# Designing a minibinder for a winged helix-turn-helix regulator

The target is a winged helix-turn-helix transcriptional regulator from Deferribacterales, or possibly one domain of it.

Target sequence: MNIYDIYAEKLKVLGHPIRLQLVHGLSKKECNVTKISEMMSIPQAIISRHLSLLKNAGIVEGERDKNVICYKVIDEKIRKIVDILMEEEE

The site spans helices and their adjoining loops, and the 78-residue binder meets it mainly through its third helix.

Starting binder: SGWREQAARLERELKAAHRGLMEKFAGDPEMRRFIERAFAKHLRAFRAARAAGKSLDDLQDIIDLFKLKVFFKYEERQ

In silico complex, binder last:
């Protein structure tokens, strides 16, 4: 797989407003999907599906923390791109 | 139900999410001000998308974006 295929796939996965927001938020603070679902009344399956797409593309990684999985952004180039795009957004 | 009925239901759901978050953060004036600003932006975006005939999935995404915006704001402050 060449470098253009790799980054094209990552950008394709980022081409969704929910996944952009997840990457932006996770780049500032790791969080777990259960907390998102419980606090915001978003079905856990919906959040998990978006995170799975990001994980499969190599943008985020999940780590076990006790009985929950915490997600963090691991692709530094994607982090920088999202930071540039989201400058001055609240 | 047709698209028009479902879009109207989703707008009510967005407004209910706003009320629920305002109640959840009743003791946090800074979060309440943030939720009000975020709601105004997302309601405007929702109504524009609804007027443009966007899919029900696109409309649902705006509701989820509003909720996630509030969530990550709260997390930044922790």
């Amino acid at each position: 797989m060449n470098i253009y295929d790799i980054y094209a796939e990552k950008l394709k996965v980022l081409g969704h407003p929910i996944r952009l927001q997840l990457v932006h938020g996770l780049s500032k603070k790791e969080c777990n999907v259960t907390k998102i679902s419980e606090m915001m009344s978003i079905p856990q399956a919906i959040i998990s599906r978006h995170l799975s797409l990001l994980k499969n593309a190599g943008i985020v990684e999940g780590e076990r923390d006790k009985n929950v999985i915490c997600y963090k952004v691991i692709d530094e180039k994607i982090r920088k791109i999202v930071d540039i795009l989201m400058e001055e957004e609240e | 139900s047709g698209w028009r009925e479902q879009a109207a239901r989703l707008e009510r759901e967005l407004k209910a999410a706003h009320r629920g978050l305002m109640e959840k953060f009743a003791g946090d004036p800074e979060m309440r001000r943030f939720i009000e600003r975020a709601f105004a932006k997302h309601l405007r975006a929702f109504r524009a998308a609804r007027a443009a005939g966007k899919s029900l999935d696109d409309l649902q995404d705006i509701i989820d974006l509003f909720k996630l915006k509030v969530f990550f704001k709260y997390e930044e402050r922790q």

Target residues here include the nonpolar I18, L22, I36, M39, M40 and I42, the polar Q21, and the charged K29 and K35. Below, residues belong to the binder unless identified as the target's.

None of these binders has been made or tested; all structures and outcomes are computed. Each design is compared with the parent sequence, the best so far, and its swaps carry forward only where stated.

## 1. F72L

Q: Is F72L likely to be harmful to binding?

A: Yes, it is predicted to be very harmful. On helix 3, F72 rests against target L22, G25, L26 and C31. Leucine reaches only target Q21 and G25, and nearby L68 and K69 also lose contacts. The smaller side chain probably cannot fill the space over the target's glycine.

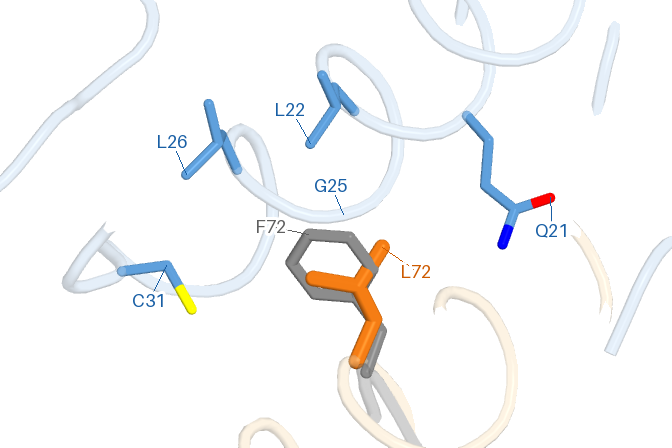
F72L beside target Q21, L22, G25, L26 and C31, with the old side chain gray, the new one orange and target residues blue. Here and below, any dashes link polar atoms that lie close in one sampled model; the description keeps to bonds found in a majority of the models.

## 2. L21A

Q: Does L21A make the binder–target association less stable?

A: No, predicted stability is about the same. Shortening this helix 1 residue removes its contact with target M40, and K67 loses its hydrogen bond to that methionine's backbone. V70 now lies against target M40, which may compensate.

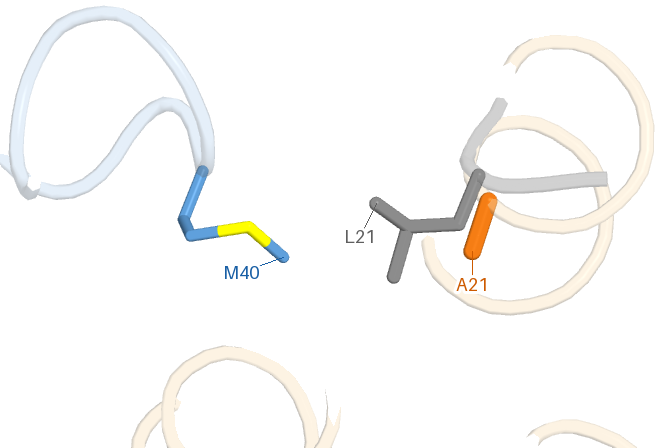
L21A beside target M40.

## 3. F72Y

Q: How does F72Y alter the way the binder recognises the target?

A: Predicted recognition worsens greatly. Tyrosine keeps contact with target L22 and G25 but loses target L26 and C31, while L68 and K69 also give up contacts. The added hydroxyl probably fits poorly in a snug, largely nonpolar space.

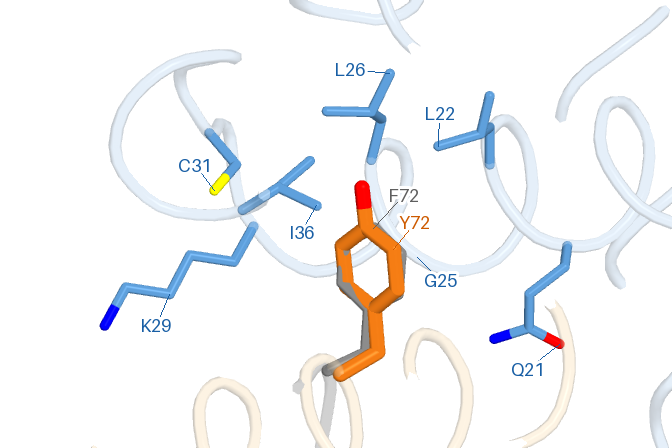
F72Y among target L22, G25, L26, C31 and their neighbours.

## 4. L65E

Q: Is L65E likely to harm binding?

A: Yes, severe harm is predicted. L65, on helix 3, lies against target P17, I18 and Q21. Glutamate retains the backbone hydrogen bond to target Q21 but packs only against target I18. Placing a charge on this mostly nonpolar patch is probably costly.

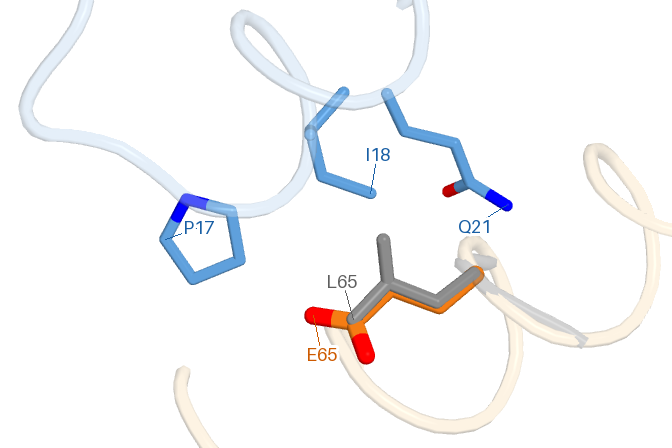
L65E beside target P17, I18 and Q21.

## 5. E75K

Q: Does E75K make the association less stable?

A: Yes, the modelled association is less stable. E75, late in helix 3, forms a salt bridge with target K35 and a backbone hydrogen bond to target K29. Lysine loses both and only grazes target K29, suggesting that this positive edge prefers an acidic partner.

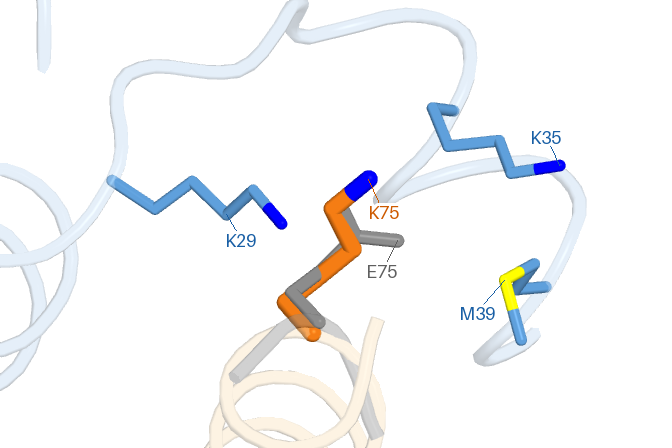
E75K beside target K29, K35 and M39.

## 6. L21E/L68K

Q: How does L21E/L68K alter recognition?

A: Predicted recognition is far worse. In the parent sequence, L21 meets target M40, and L68 on helix 3 nestles among target I18, Q21, L22 and I42. The new design cannot be placed reliably on the target. Burying charge is a plausible cause, but the swaps' effects cannot be separated.

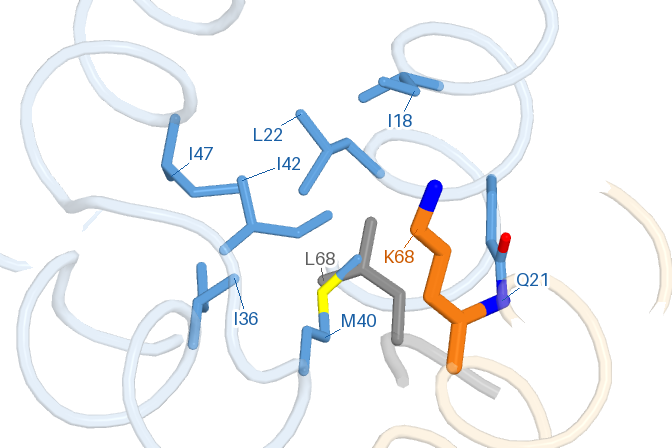
L68K among target I18, Q21, L22, I42 and their neighbours.

## 7. E23R/K24M

Q: Is E23R/K24M likely to be harmful to binding?

A: No, it is predicted to be beneficial. Both positions lie on helix 1. K24 only brushes target M39, whereas methionine packs against it; position 23 makes no lasting contact before or after. The added nonpolar packing may explain the gain, though neither swap is tried alone. Both enter the parent sequence.

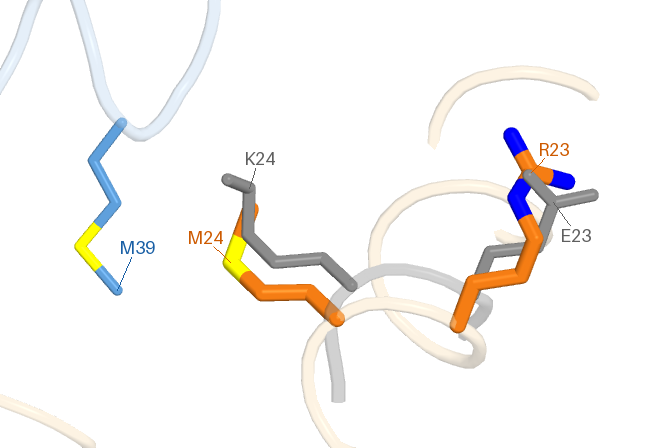
E23R/K24M with target M39.

## 8. L65Y

Q: Does L65Y make the association less stable?

A: Yes, computed stability falls sharply. Tyrosine keeps the backbone hydrogen bond to target Q21 but loses leucine's packing against target P17, I18 and Q21. A new contact between L68 and target I47 does not make up for it. The rigid ring may be too bulky here.

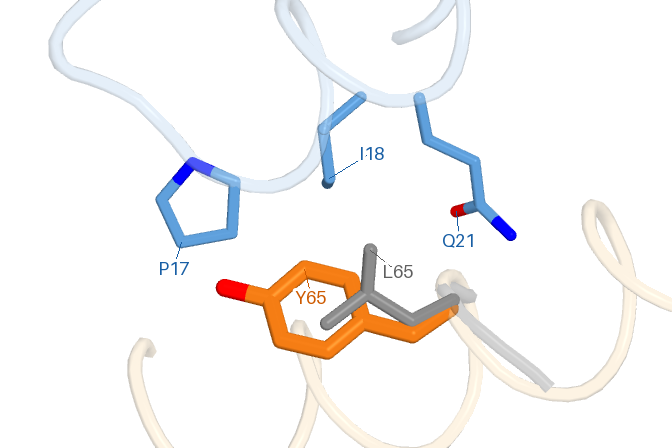
L65Y beside target P17, I18 and Q21.

## 9. L65E/K69E

Q: How does L65E/K69E change recognition of the target?

A: Predicted recognition worsens greatly. E65 again loses packing against target P17 and Q21. Position 69, a helical turn away, only skims target Q21 with either charge. Design 4 suggests that L65E could account for the decline by itself.

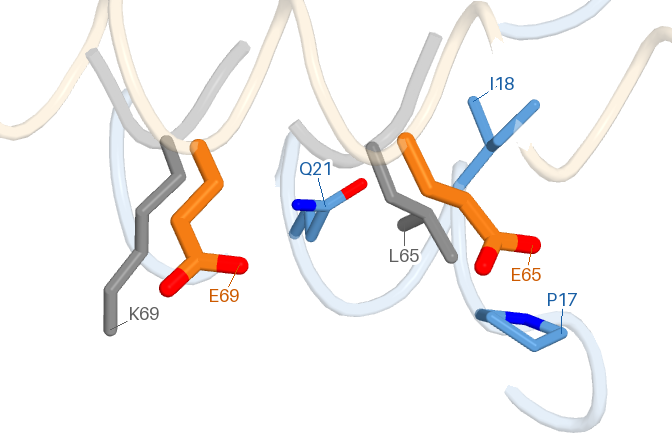
L65E/K69E beside target P17, I18 and Q21.

## 10. L65M/Y74R

Q: Is L65M/Y74R likely to harm binding?

A: No, the predicted effect is about neutral. Flexible, nonpolar methionine preserves leucine's contacts. Further along helix 3, R74 keeps tyrosine's contact with target M39 but brings positive charge near target K35, while D64 gains contact with target I42. The swaps may each be harmless, or their effects may cancel.

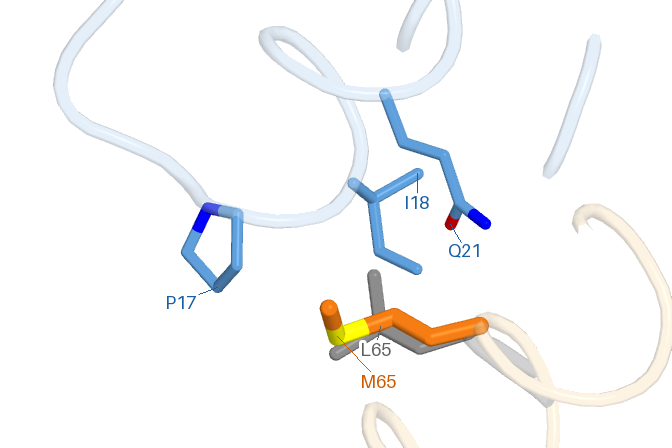
L65M beside target P17, I18 and Q21.

## 11. L65E/F71S

Q: Does L65E/F71S make the association less stable?

A: Yes, it is predicted to be far less stable, and no dependable bound arrangement emerges. In the parent sequence, F71 on helix 3 covers target C31, K35, I36, M39 and M40. Small, polar serine probably cannot replace that ring, but L65E is damaging alone, so serine's share is unknown.

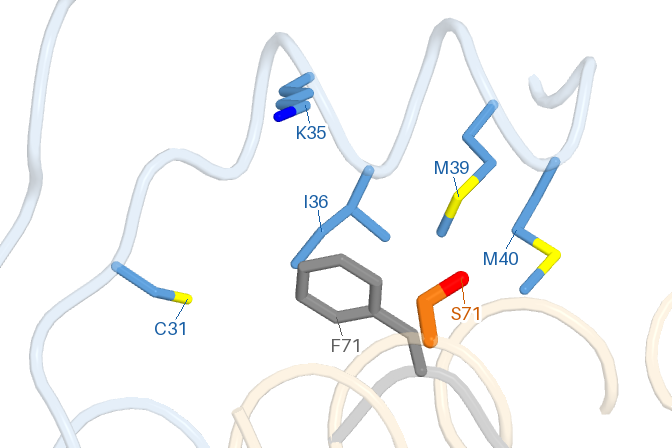
F71S among target C31, K35, I36, M39 and M40.

## 12. L65Q

Q: How does L65Q alter recognition?

A: Predicted recognition is essentially unchanged. Glutamine loses target P17 but keeps the packing against target I18 and Q21, along with the backbone hydrogen bond. Since it resembles glutamate in shape, charge is the likelier problem with L65E.

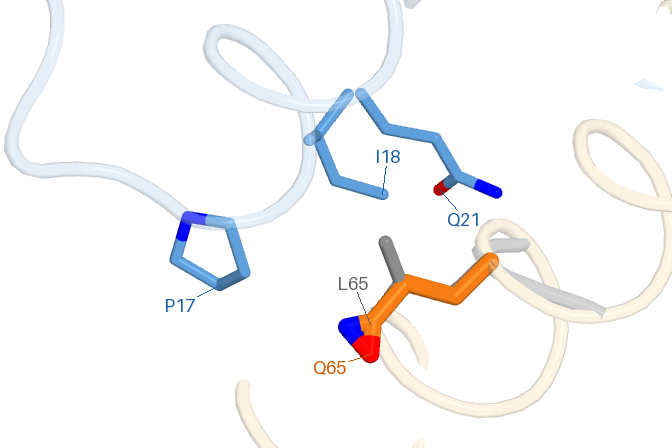
L65Q beside target P17, I18 and Q21.

## 13. Q60H

Q: Is Q60H likely to be harmful to binding?

A: No, a benefit is predicted. Neither glutamine nor histidine at this helix 3 position touches the target consistently, so the contacts do not explain the gain. Q60H joins the parent sequence.

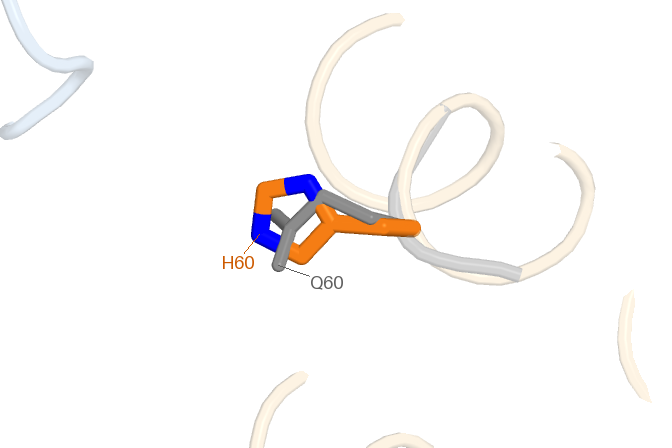
Q60H, with no target residue near enough to show.

## 14. L68R

Q: Does L68R make the association less stable?

A: Yes, predicted stability drops steeply. L68 sits among target I18, Q21, L22 and I42; with arginine, the binder's position becomes uncertain. This single swap suggests that the largely nonpolar pocket cannot accommodate a long, charged side chain.

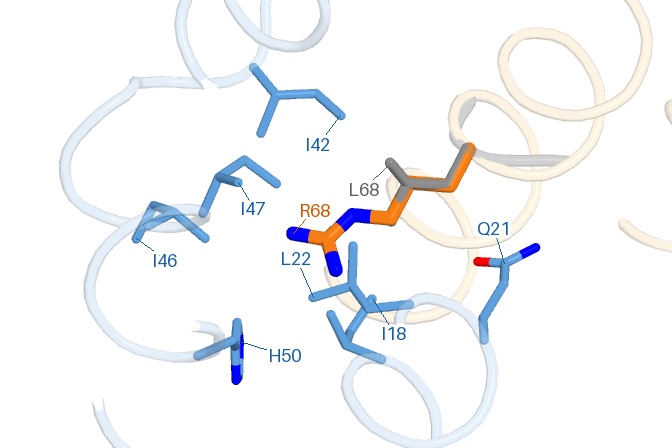
L68R overlaid on the parent sequence's pose, with target I18, Q21, L22, I42 and their neighbours.

## 15. D64Y

Q: How does D64Y alter the way the binder recognises the target?

A: Predicted recognition improves. On helix 3, D64 makes only glancing contact with target I18, Q21, I42 and I46. Tyrosine packs against target I18, I42, P43 and I46, although L68 loses target I18. A broad ring probably suits this nonpolar surface better than a short acid. D64Y joins the parent sequence.

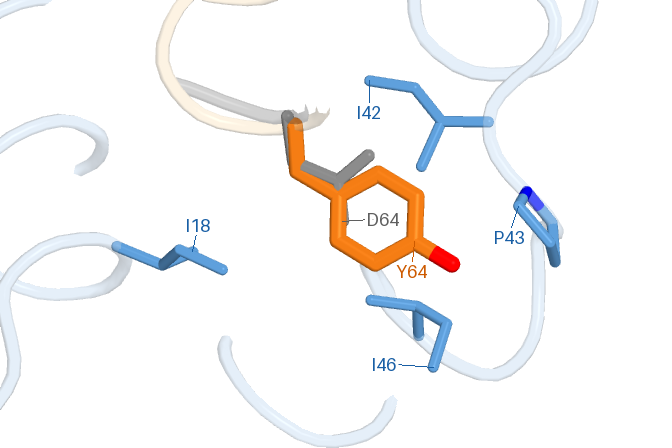
D64Y beside target I18, I42, P43 and I46.

## 16. D61Y/K69Q

Q: Is D61Y/K69Q likely to harm binding?

A: Yes, it is predicted to be harmful. D61, on helix 3, touches target I18, and tyrosine adds target H16. However, Y64 loses target I18 as L68 regains it. Position 69 still only grazes target Q21. The neighbouring tyrosines may compete for space, but either swap could be responsible.

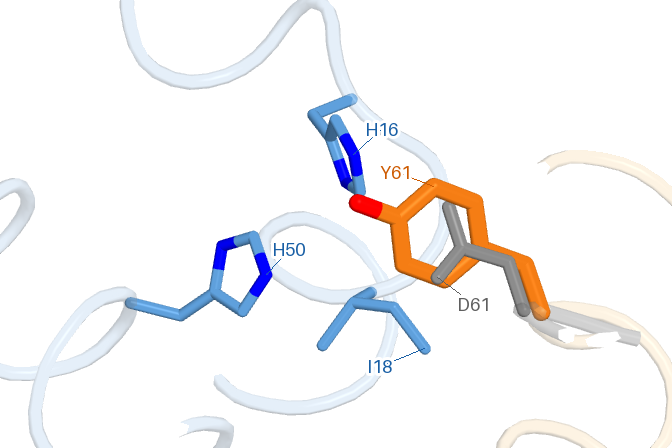
D61Y beside target H16, I18 and H50.

## 17. K67A/L68K

Q: Does K67A/L68K make the association less stable?

A: Yes, the modelled association is much less stable, with no reliable placement. In the parent sequence, K67 on helix 3 hydrogen-bonds to the backbone of target M40 and S41 and lies along target M40 and I42. L68 contacts target Q21, L22, I42 and I47. Alanine cannot supply lysine's hydrogen bonds, though design 14 suggests that charge at position 68 could suffice to explain the loss.

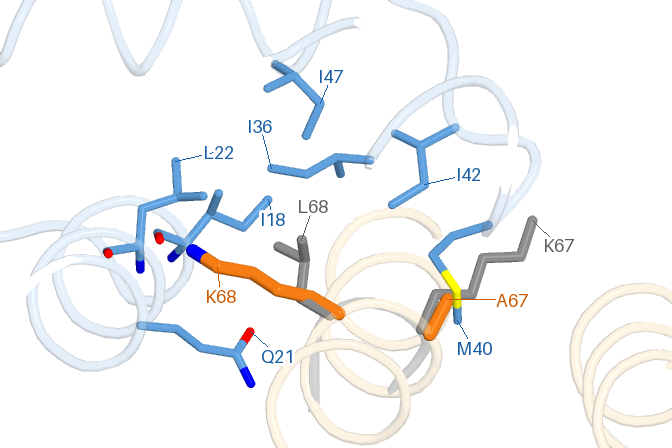
K67A/L68K overlaid on the parent sequence's pose, with target Q21, L22, M40, I42, I47 and their neighbours.

## 18. K41R/F71Y

Q: How does K41R/F71Y change recognition?

A: Predicted recognition stays about the same. Position 41, on helix 2, has no persistent target contact with either side chain. Y71 loses target C31 but still covers target K35, I36, M39 and M40, probably because the ring is retained.

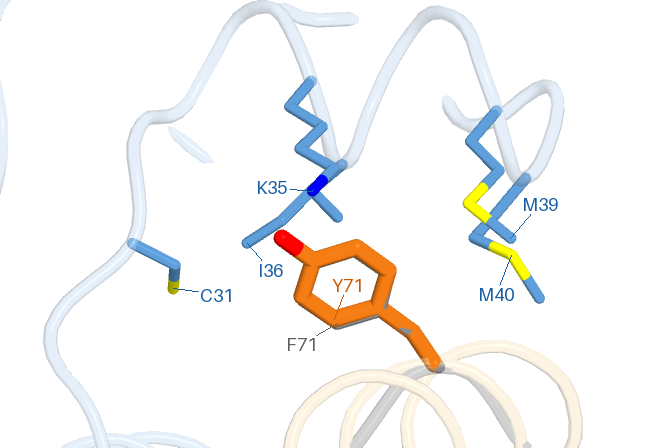
F71Y among target C31, K35, I36, M39 and M40.

## 19. F71Y

Q: Is F71Y alone likely to be harmful to binding?

A: No, it is predicted to be about neutral. Tyrosine again keeps all of phenylalanine's partners except target C31. Position 71 apparently has room for a hydroxyl, unlike position 72. The parent sequence keeps F71.

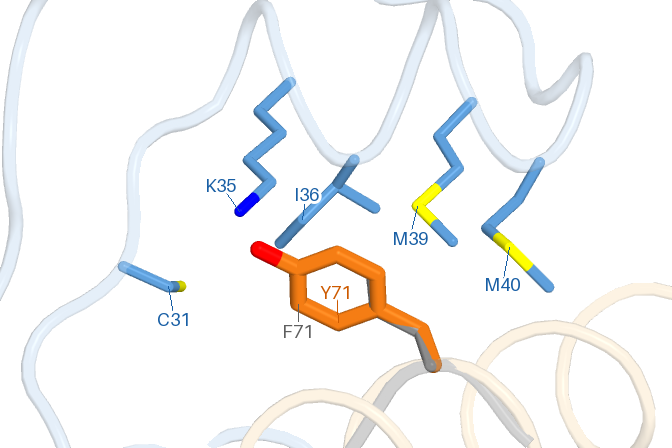
F71Y beside target C31, K35, I36, M39 and M40.

## What this target wants

The best design overall is design 15, which carries E23R/K24M/Q60H/D64Y. It is predicted to bind far better than the starting binder, and its interface is modelled with confidence.

Final binder: SGWREQAARLERELKAAHRGLMRMFAGDPEMRRFIERAFAKHLRAFRAARAAGKSLDDLHDIIYLFKLKVFFKYEERQ

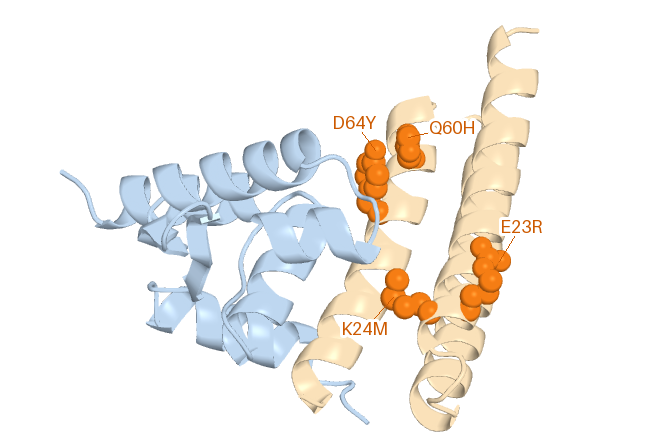
The final complex, with the target pale blue, the binder pale orange and side chains that differ from the start as orange spheres.

The predictions favor a largely nonpolar face on helix 3: leucine at 68, phenylalanine at 72 over target G25, either phenylalanine or tyrosine at 71, and tyrosine at 64 against target I18, I42, P43 and I46. Position 65 suits an uncharged, medium-sized side chain such as leucine, methionine or glutamine.

Around this core, they favor glutamate at 75, which pairs with target K29 and K35 in the final model. That model also keeps K67 bonded to the target backbone, though its contribution is not isolated. R23 and M24 are favored together, with methionine against target M39, and H60 helps for reasons the contacts leave open.

The swaps to avoid, on these predictions, are positive charge at 68 or 75, glutamate or tyrosine at 65, leucine or tyrosine at 72, and the combination D61Y/K69Q.